Engineer: What kind of surface does this 84-residue minibinder cover on its target, an HPr domain-containing protein from Paenibacillus?

Target: MRVHEIVIADDLRPEYLQQIVQYANQYRSDIKIRFEAECMQLDAKSILGMMLIPIRRGTRLTIQTKGADEEEAIEMMSSMLEKKEHQV

Starting binder: SNDLLRENMLFLIKNLAGPKFEEPKENKLEFGFSEKQVEELRKVAKRLFKKAKTPEEQRKAADEFLAVLVKAMREAGIPVPPNQ

Computed backbone of the complex, before any changes:
Amino acid sequence: MRVHEIVIADDLRPEYLQQIVQYANQYRSDIKIRFEAECMQLDAKSILGMMLIPIRRGTRLTIQTKGADEEEAIEMMSSMLEKKEHQV
Amino acid sequence: SNDLLRENMLFLIKNLAGPKFEEPKENKLEFGFSEKQVEELRKVAKRLFKKAKTPEEQRKAADEFLAVLVKAMREAGIPVPPNQ
């Protein structure tokens, strides 16, 4: 199991969230996004879950991956969630 | 303000709506739902996902919320295909 805590740099717009969900679905591992302040967690493979709790700039969250490709999954998730996305 | 939630809801609505749905231009803040309805949907979503710990509980919470969202869309006059 891998765990990585981040603070979101920019609001995650729905088009970028859809892209994140699409990449997450390419991995065999379970991928969870935990909102520590809210005591909630979301499945990163579910577009409905990812869009229902708005992810704003400054949101503290934890990425958790568990499975055969958990190392690759957490590297991908961390890269996409820490990237400033308001560009192309 | 719930501006980001409204953008997310608009995106979901566009992906759920039938072929005759036309998105209102230039006004995303009150699209399809009142501010009160958006806030109620936010509260329902937060309640459903707060207690979902396993992937299967998360899937069930998503299915329950989808049903709530589809019902709200139909009440607002947004065409939704019969089976999502």

Analyst: A largely hydrophobic patch around the target's Pro14, Leu48, Met51, Leu52 and Pro54, with Asp11, Arg13, Glu15 and Arg56 along a charged edge. The binder meets it with helix 1 and parts of helices 3 and 4. All structures and binding effects here come from a computer model's assessment of the interface, not from measurement.

Engineer: Does the N8W mutant hold on to the target more tightly?

Analyst: Seemingly not; its predicted grip loosens greatly. Binder Asn8, in helix 1, rests against target Met51 and hydrogen-bonds to its backbone. With tryptophan, the model finds no reliable placement for the binder. The large ring probably cannot reproduce that close polar fit.

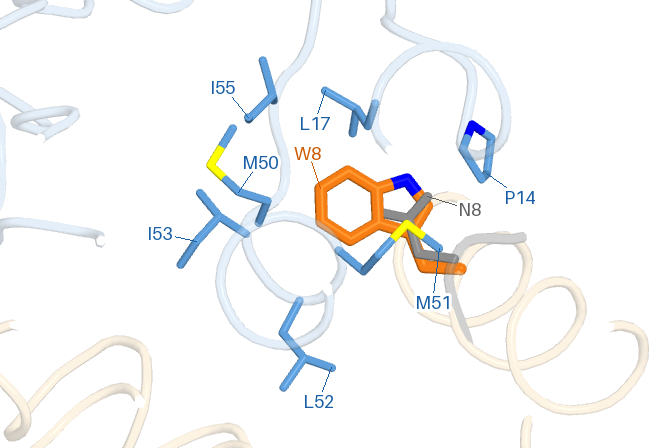
N8W near target Pro14, Met51 and Ile53, with the old side chain gray, the new one orange and target residues blue. The close-ups each come from a single predicted structure, whose polar contacts are dashed; the text counts only contacts that most of the models share.

Engineer: Claim: K50I and the parent, our best design so far, bind about equally. True or false?

Analyst: False; the mutant is predicted to bind worse. Lys50, in binder helix 3, lies against target Met40, and so does isoleucine, so the contacts leave the loss unexplained.

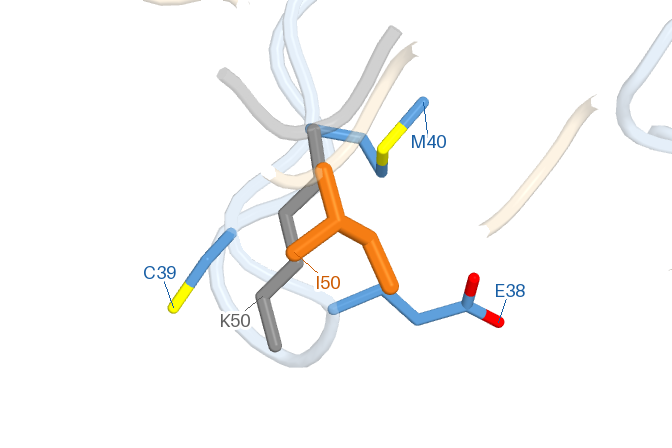
K50I beside target Glu38, Cys39 and Met40.

Engineer: Would M9W make the binder better?

Analyst: Probably not; it looks far worse in the prediction. Met9, in binder helix 1, only grazes target Leu52, yet the mutant has no dependable docked arrangement. So light a contact hardly explains that; perhaps methionine supports the binder's own fold.

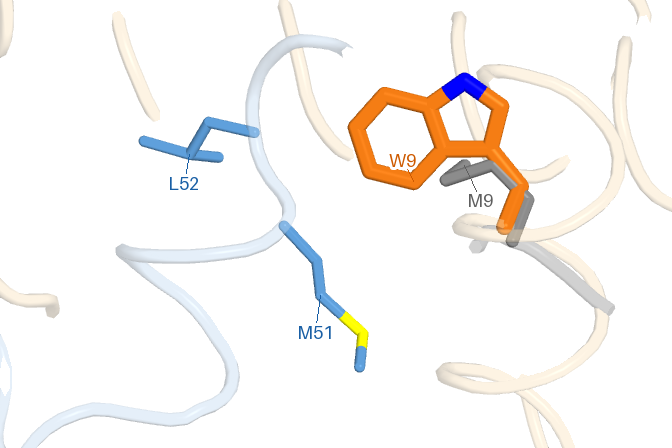
M9W with target Met51 and Leu52.

Engineer: Tighter or looser binding after E30D?

Analyst: Tighter, the model predicts, and this mutant becomes the parent. Glu30, in binder helix 2, has no consistent partner, whereas the shorter aspartate touches target Gln41 and hydrogen-bonds to it. The binder also shifts: its Leu4 and Glu7 stop packing against target Arg13, and its Phe49 leaves target Leu52. With so much moving, the gain need not come from the new bond.

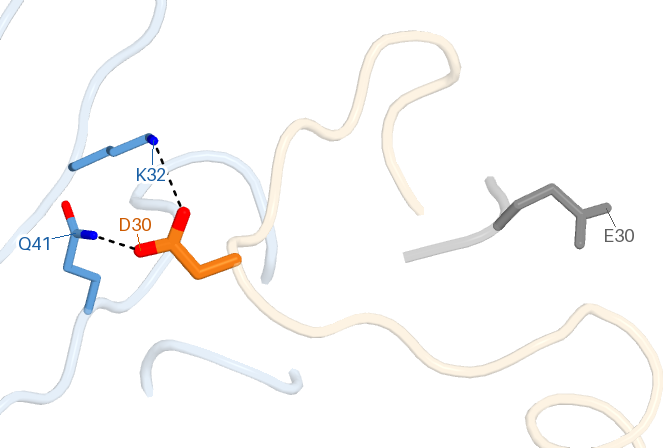
E30D near target Lys32 and Gln41, with the old binder laid onto the new pose.

Engineer: Does the D30P mutant grip the target more tightly?

Analyst: Seemingly not; its predicted grip stays similar. The binder moves again, and proline trades the bond to target Gln41 for contact with target Ser46 and Leu48. Either that packing compensates or the bond is worth little. The parent keeps Asp30.

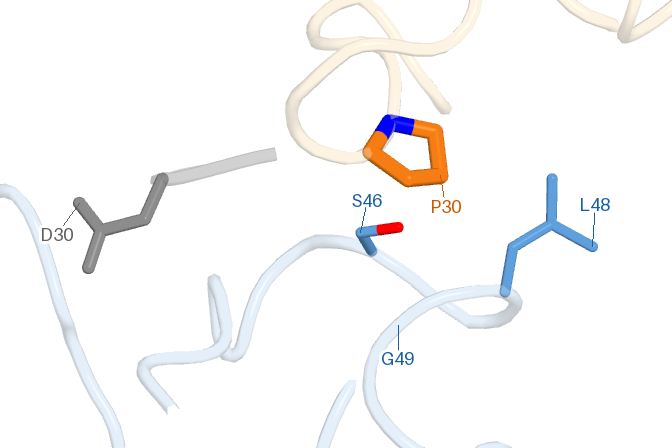
D30P near target Ser46, Leu48 and Gly49, with the old binder laid onto the new pose.

Engineer: Claim: P81M and the parent bind about equally. True or false?

Analyst: True, by the model's estimate. Pro81, in a loop near the binder's end, sits against target Met40 and Ile53, while methionine makes no lasting contact. That packing appears dispensable, but with nothing gained, proline stays.

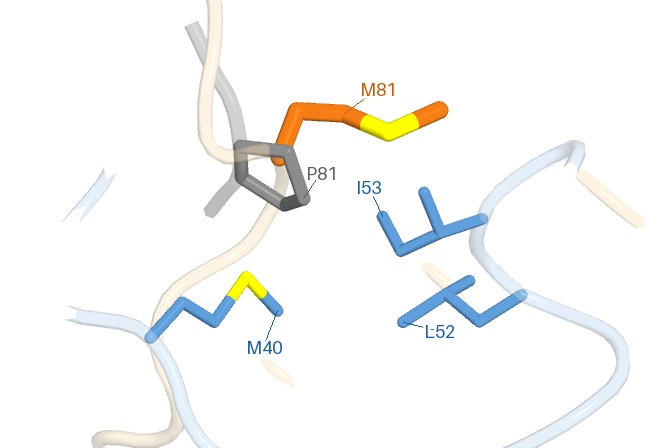
P81M with target Met40, Leu52 and Ile53.

Engineer: Would N8Q improve the binder?

Analyst: Probably not; predicted binding is much worse. Glutamine still touches target Met51 but loses the hydrogen bond to its backbone. As the binder shifts, its Leu12 leaves target Ile47, its Phe49 regains target Leu52, and its Gln58 bonds to the backbone of target Gln41. Glutamine offers the same amide as asparagine, one carbon farther out, which suggests that exact reach matters here.

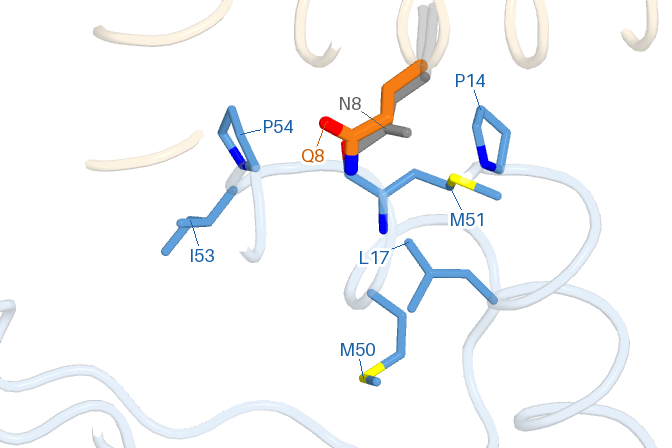
N8Q among target Pro14, Met50, Met51 and Ile53.

Engineer: Tighter or looser with M9E?

Analyst: Far looser, in the prediction. The parent's Met9 just brushes target Met51, and with glutamate the binder cannot be placed with confidence. Since both a bulky ring and a charge fare badly, this position may need a flexible, nonpolar side chain, though the target contacts do not show why.

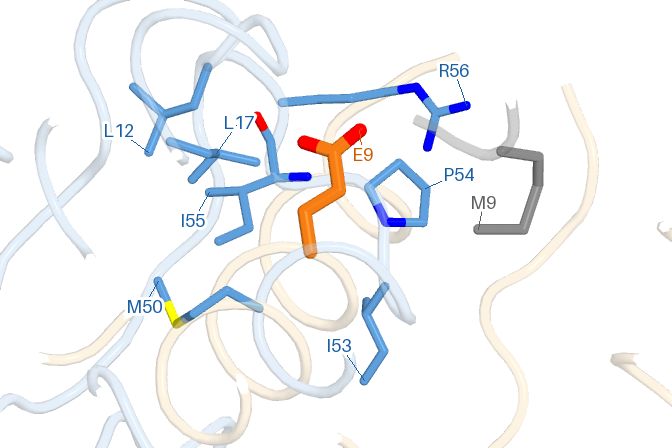
M9E laid onto the earlier design's pose, with target Leu12, Met50, Ile53 and Pro54.

Engineer: Does P24A give a firmer hold on the target?

Analyst: Seemingly not; the modelled hold weakens. Pro24, in binder helix 2, touches target Asn25, and alanine loses that contact. The binder resettles, its Phe49 and Ala62 meeting target Leu52 and Leu48 and its Gln58 bonding to the backbone of target Gln41, while its Leu12 leaves target Ile47. Proline's rigidity may help position helix 2.

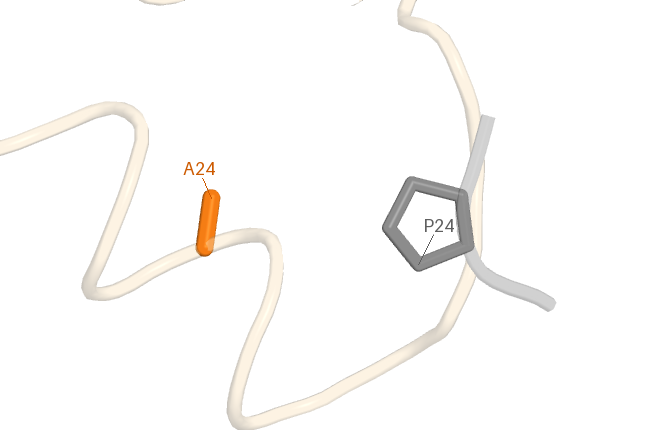
P24A with the old binder laid onto the new pose and no target residue close enough to draw.

Engineer: Claim: D30N binds about as well as the parent. True or false?

Analyst: True, as computed. Asparagine loses both the hydrogen bond and the packing with target Gln41. Together with the proline mutant, this suggests that neither that bond nor the negative charge is essential. Asp30 remains, though its advantage over glutamate is unexplained.

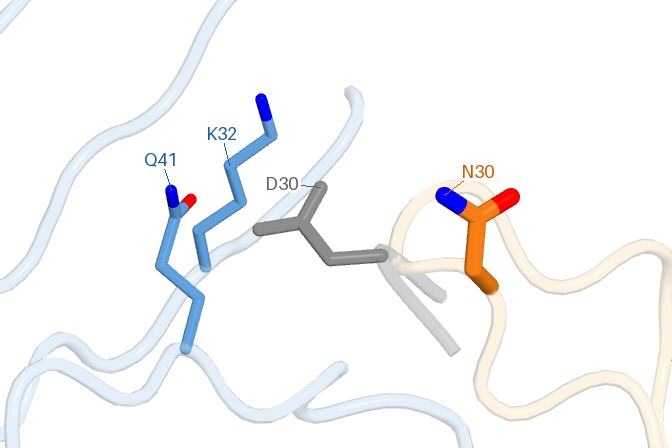
D30N beside target Lys32 and Gln41.

Engineer: Would K28M make a better binder?

Analyst: Probably, yes; predicted binding is far better, and the parent now carries E30D+K28M. Lys28, in binder helix 2, only skims target Lys32 and Asp43. In a shifted pose, methionine lies against target Leu48. Binder Asn27 gains target Ile47 as binder Leu12 loses it, and binder Leu4 recovers target Arg13. Replacing a charged tip with a nonpolar one plausibly lets helix 2 settle onto the hydrophobic patch.

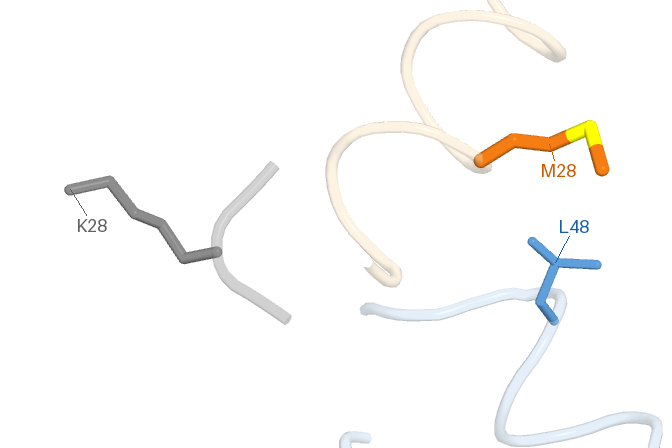
K28M and target Leu48, with the old binder laid onto the new pose.

Engineer: Is binding tighter or looser after N27G?

Analyst: Looser, the model predicts. Asn27, in binder helix 2, leans on target Ile47, and glycine has no side chain to keep that contact. Glycine also tends to destabilize helices, which could add to the cost.

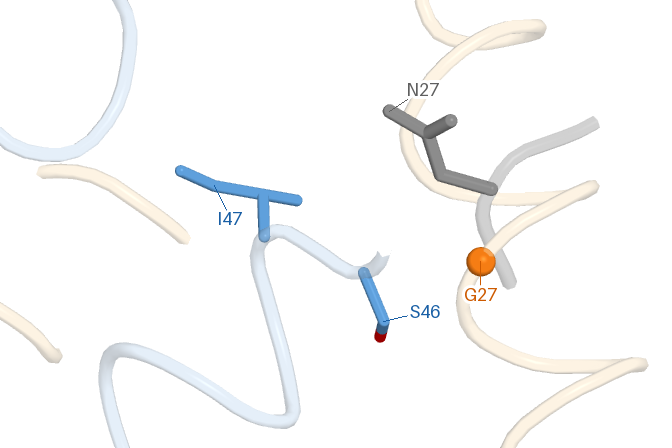
N27G beside target Ser46 and Ile47.

Engineer: Does the F11D mutant hold on more tightly?

Analyst: Seemingly not; its computed grip is much the same. Phe11, in binder helix 1, spreads over target Pro14, Glu15, Gln18 and Met51. Aspartate keeps the proline and methionine contacts and hydrogen-bonds to target Gln18. The new bond may offset the lost ring at this partly polar spot. The parent retains Phe11.

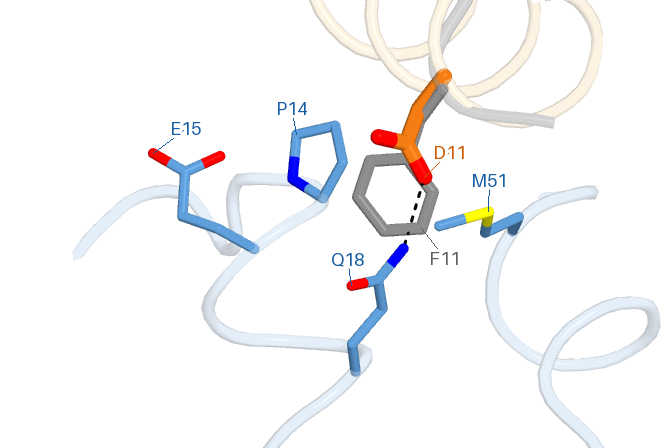
F11D with target Pro14, Glu15, Gln18 and Met51.

Engineer: Claim: L4F and the parent bind the target about equally. True or false?

Analyst: False; the mutant is expected to bind far worse. Leu4, early in binder helix 1, nestles among target Asp11, Arg13, Pro54 and Arg56. Phenylalanine keeps target Asp11 and Pro54 and adds target Leu12, but loses both arginines. The flat ring probably fits this site less well than leucine's smaller, branched shape.

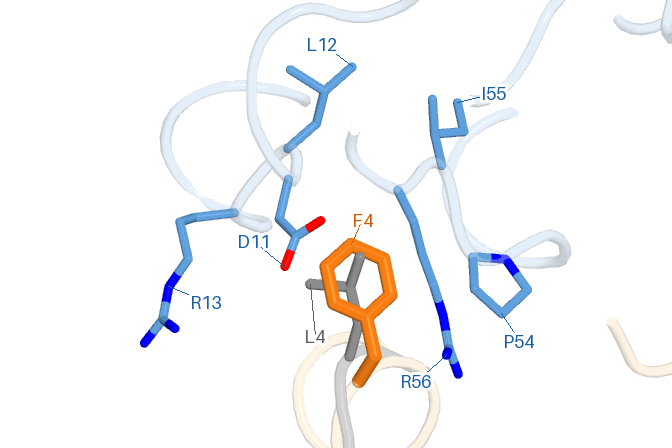
L4F among target Asp11, Leu12, Arg13, Pro54 and Arg56.

Engineer: Would L4E make the binder better?

Analyst: Probably not; the prediction is far worse. Glutamate still touches target Arg56, but gives up leucine's other packing and brings a negative charge close to target Asp11. Binder Glu7 also ends up near the like-charged target Glu15, and binder Ser1 loses its backbone hydrogen bond to target Arg56. Repulsion and lost packing likely outweigh any pull from the arginines.

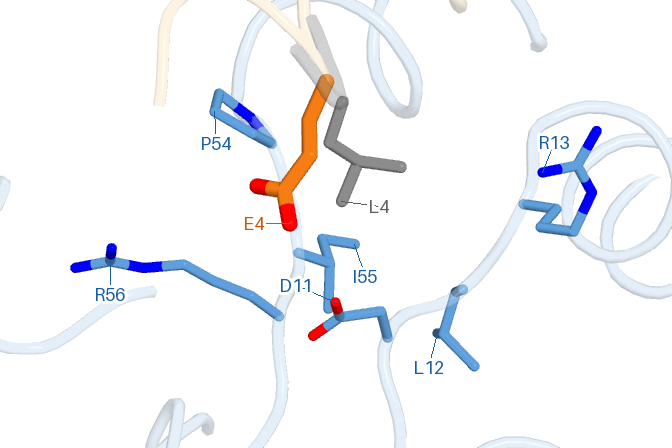
L4E among target Asp11, Arg13, Pro54 and Arg56.

Engineer: Tighter or looser binding after N15E?

Analyst: Neither, really, according to the model. Asn15, in binder helix 1, hardly reaches target Gln18, and glutamate does no more. The position seems too peripheral for this charge to matter, and the parent is unchanged.

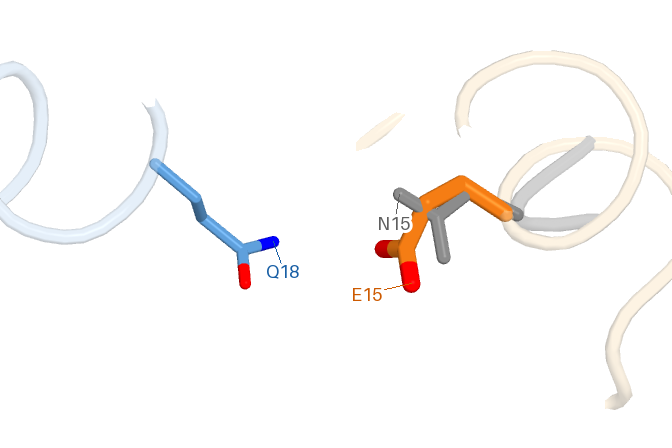
N15E near target Gln18.

Engineer: Does N8I strengthen the binder's grip?

Analyst: Seemingly not; the predicted grip is far weaker. Isoleucine's side chain cannot hydrogen-bond to the backbone of target Met51, and no trustworthy bound arrangement emerges. Alongside tryptophan and glutamine, it points to a need for both the polarity and the length of asparagine.

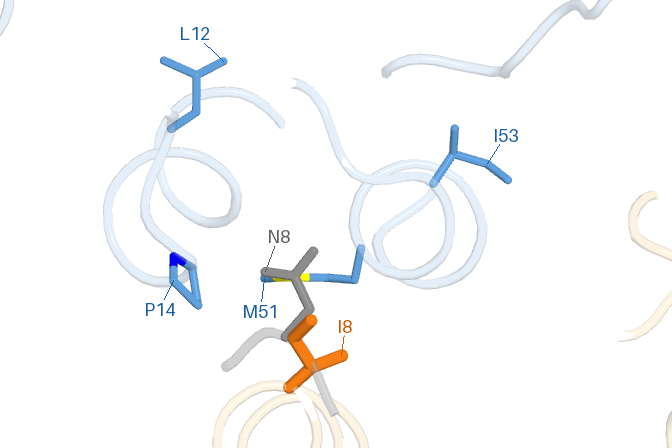
N8I with target Leu12, Pro14, Met51 and Ile53.

Engineer: Claim: Q84I leaves binding about equal to the parent's. True or false?

Analyst: True, in the prediction. Gln84, at the binder's tip, makes glancing contact with target Leu52 and Ile53, and isoleucine merely brushes the former. A nonpolar side chain presumably earns little unless it is buried, so Gln84 stays.

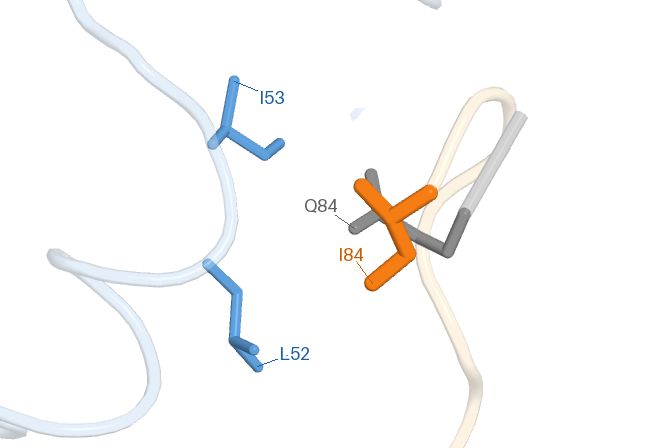
Q84I near target Leu52 and Ile53.

Engineer: Would F31W be an improvement?

Analyst: Probably not; modelled binding is far worse. Phe31, in binder helix 2, covers target Leu48, Gly49 and Leu52. Tryptophan keeps the leucines but loses the glycine. Binder Leu69 gains target Leu48, while binder Leu5 and Asn27 part from target Leu52 and Ile47. Glycine probably leaves a shallow hollow that suits a phenyl ring, with the larger indole disturbing the packing nearby.

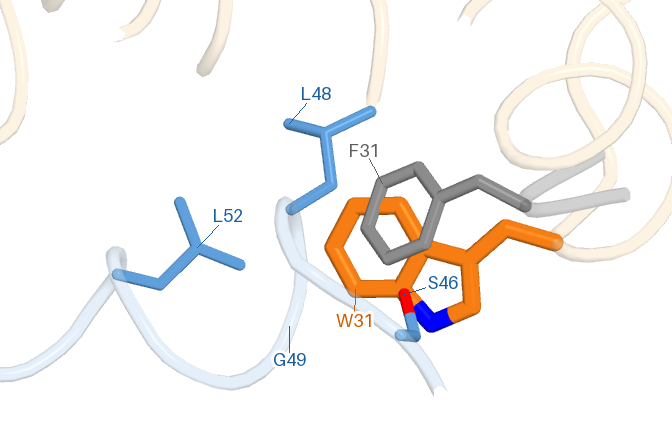
F31W with target Ser46, Leu48, Gly49 and Leu52.

Engineer: Which design comes out best overall?

Analyst: E30D+K28M. It is predicted to bind far better than the starting design, and its interface is modelled with confidence.

Final binder: SNDLLRENMLFLIKNLAGPKFEEPKENMLDFGFSEKQVEELRKVAKRLFKKAKTPEEQRKAADEFLAVLVKAMREAGIPVPPNQ

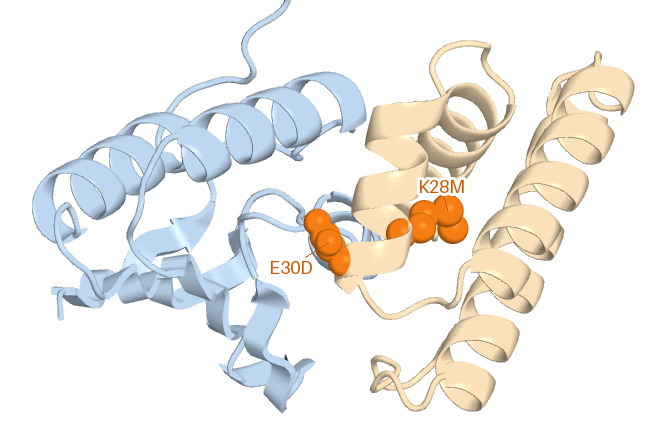
The whole final complex, with the target pale blue, the binder pale orange and the E30D+K28M side chains as orange spheres.

Engineer: So what does this target want from a binder?

Analyst: The predictions favor closely fitted nonpolar cover for its hydrophobic patch, plus a precise hydrogen bond to the backbone of its Met51. In binder helix 1, that means asparagine at position 8 for the bond, leucine at 4 between target Pro54 and the charged edge, and methionine at 9, perhaps for structural reasons.

In binder helix 2, they favor methionine at 28 against target Leu48, phenylalanine at 31 over target Gly49, and a side chain at 27, such as asparagine, that reaches target Ile47. Proline is preferred to alanine at 24. At 30, aspartate outdoes glutamate, with proline and asparagine doing about as well as aspartate. Binder positions 11, 15, 81 and 84 tolerate the mutations tried.

The predictions argue against larger rings at binder positions 4, 8, 9 and 31, negative charge at 4 and 9, a longer or nonpolar side chain at 8, glycine at 27 and isoleucine at 50.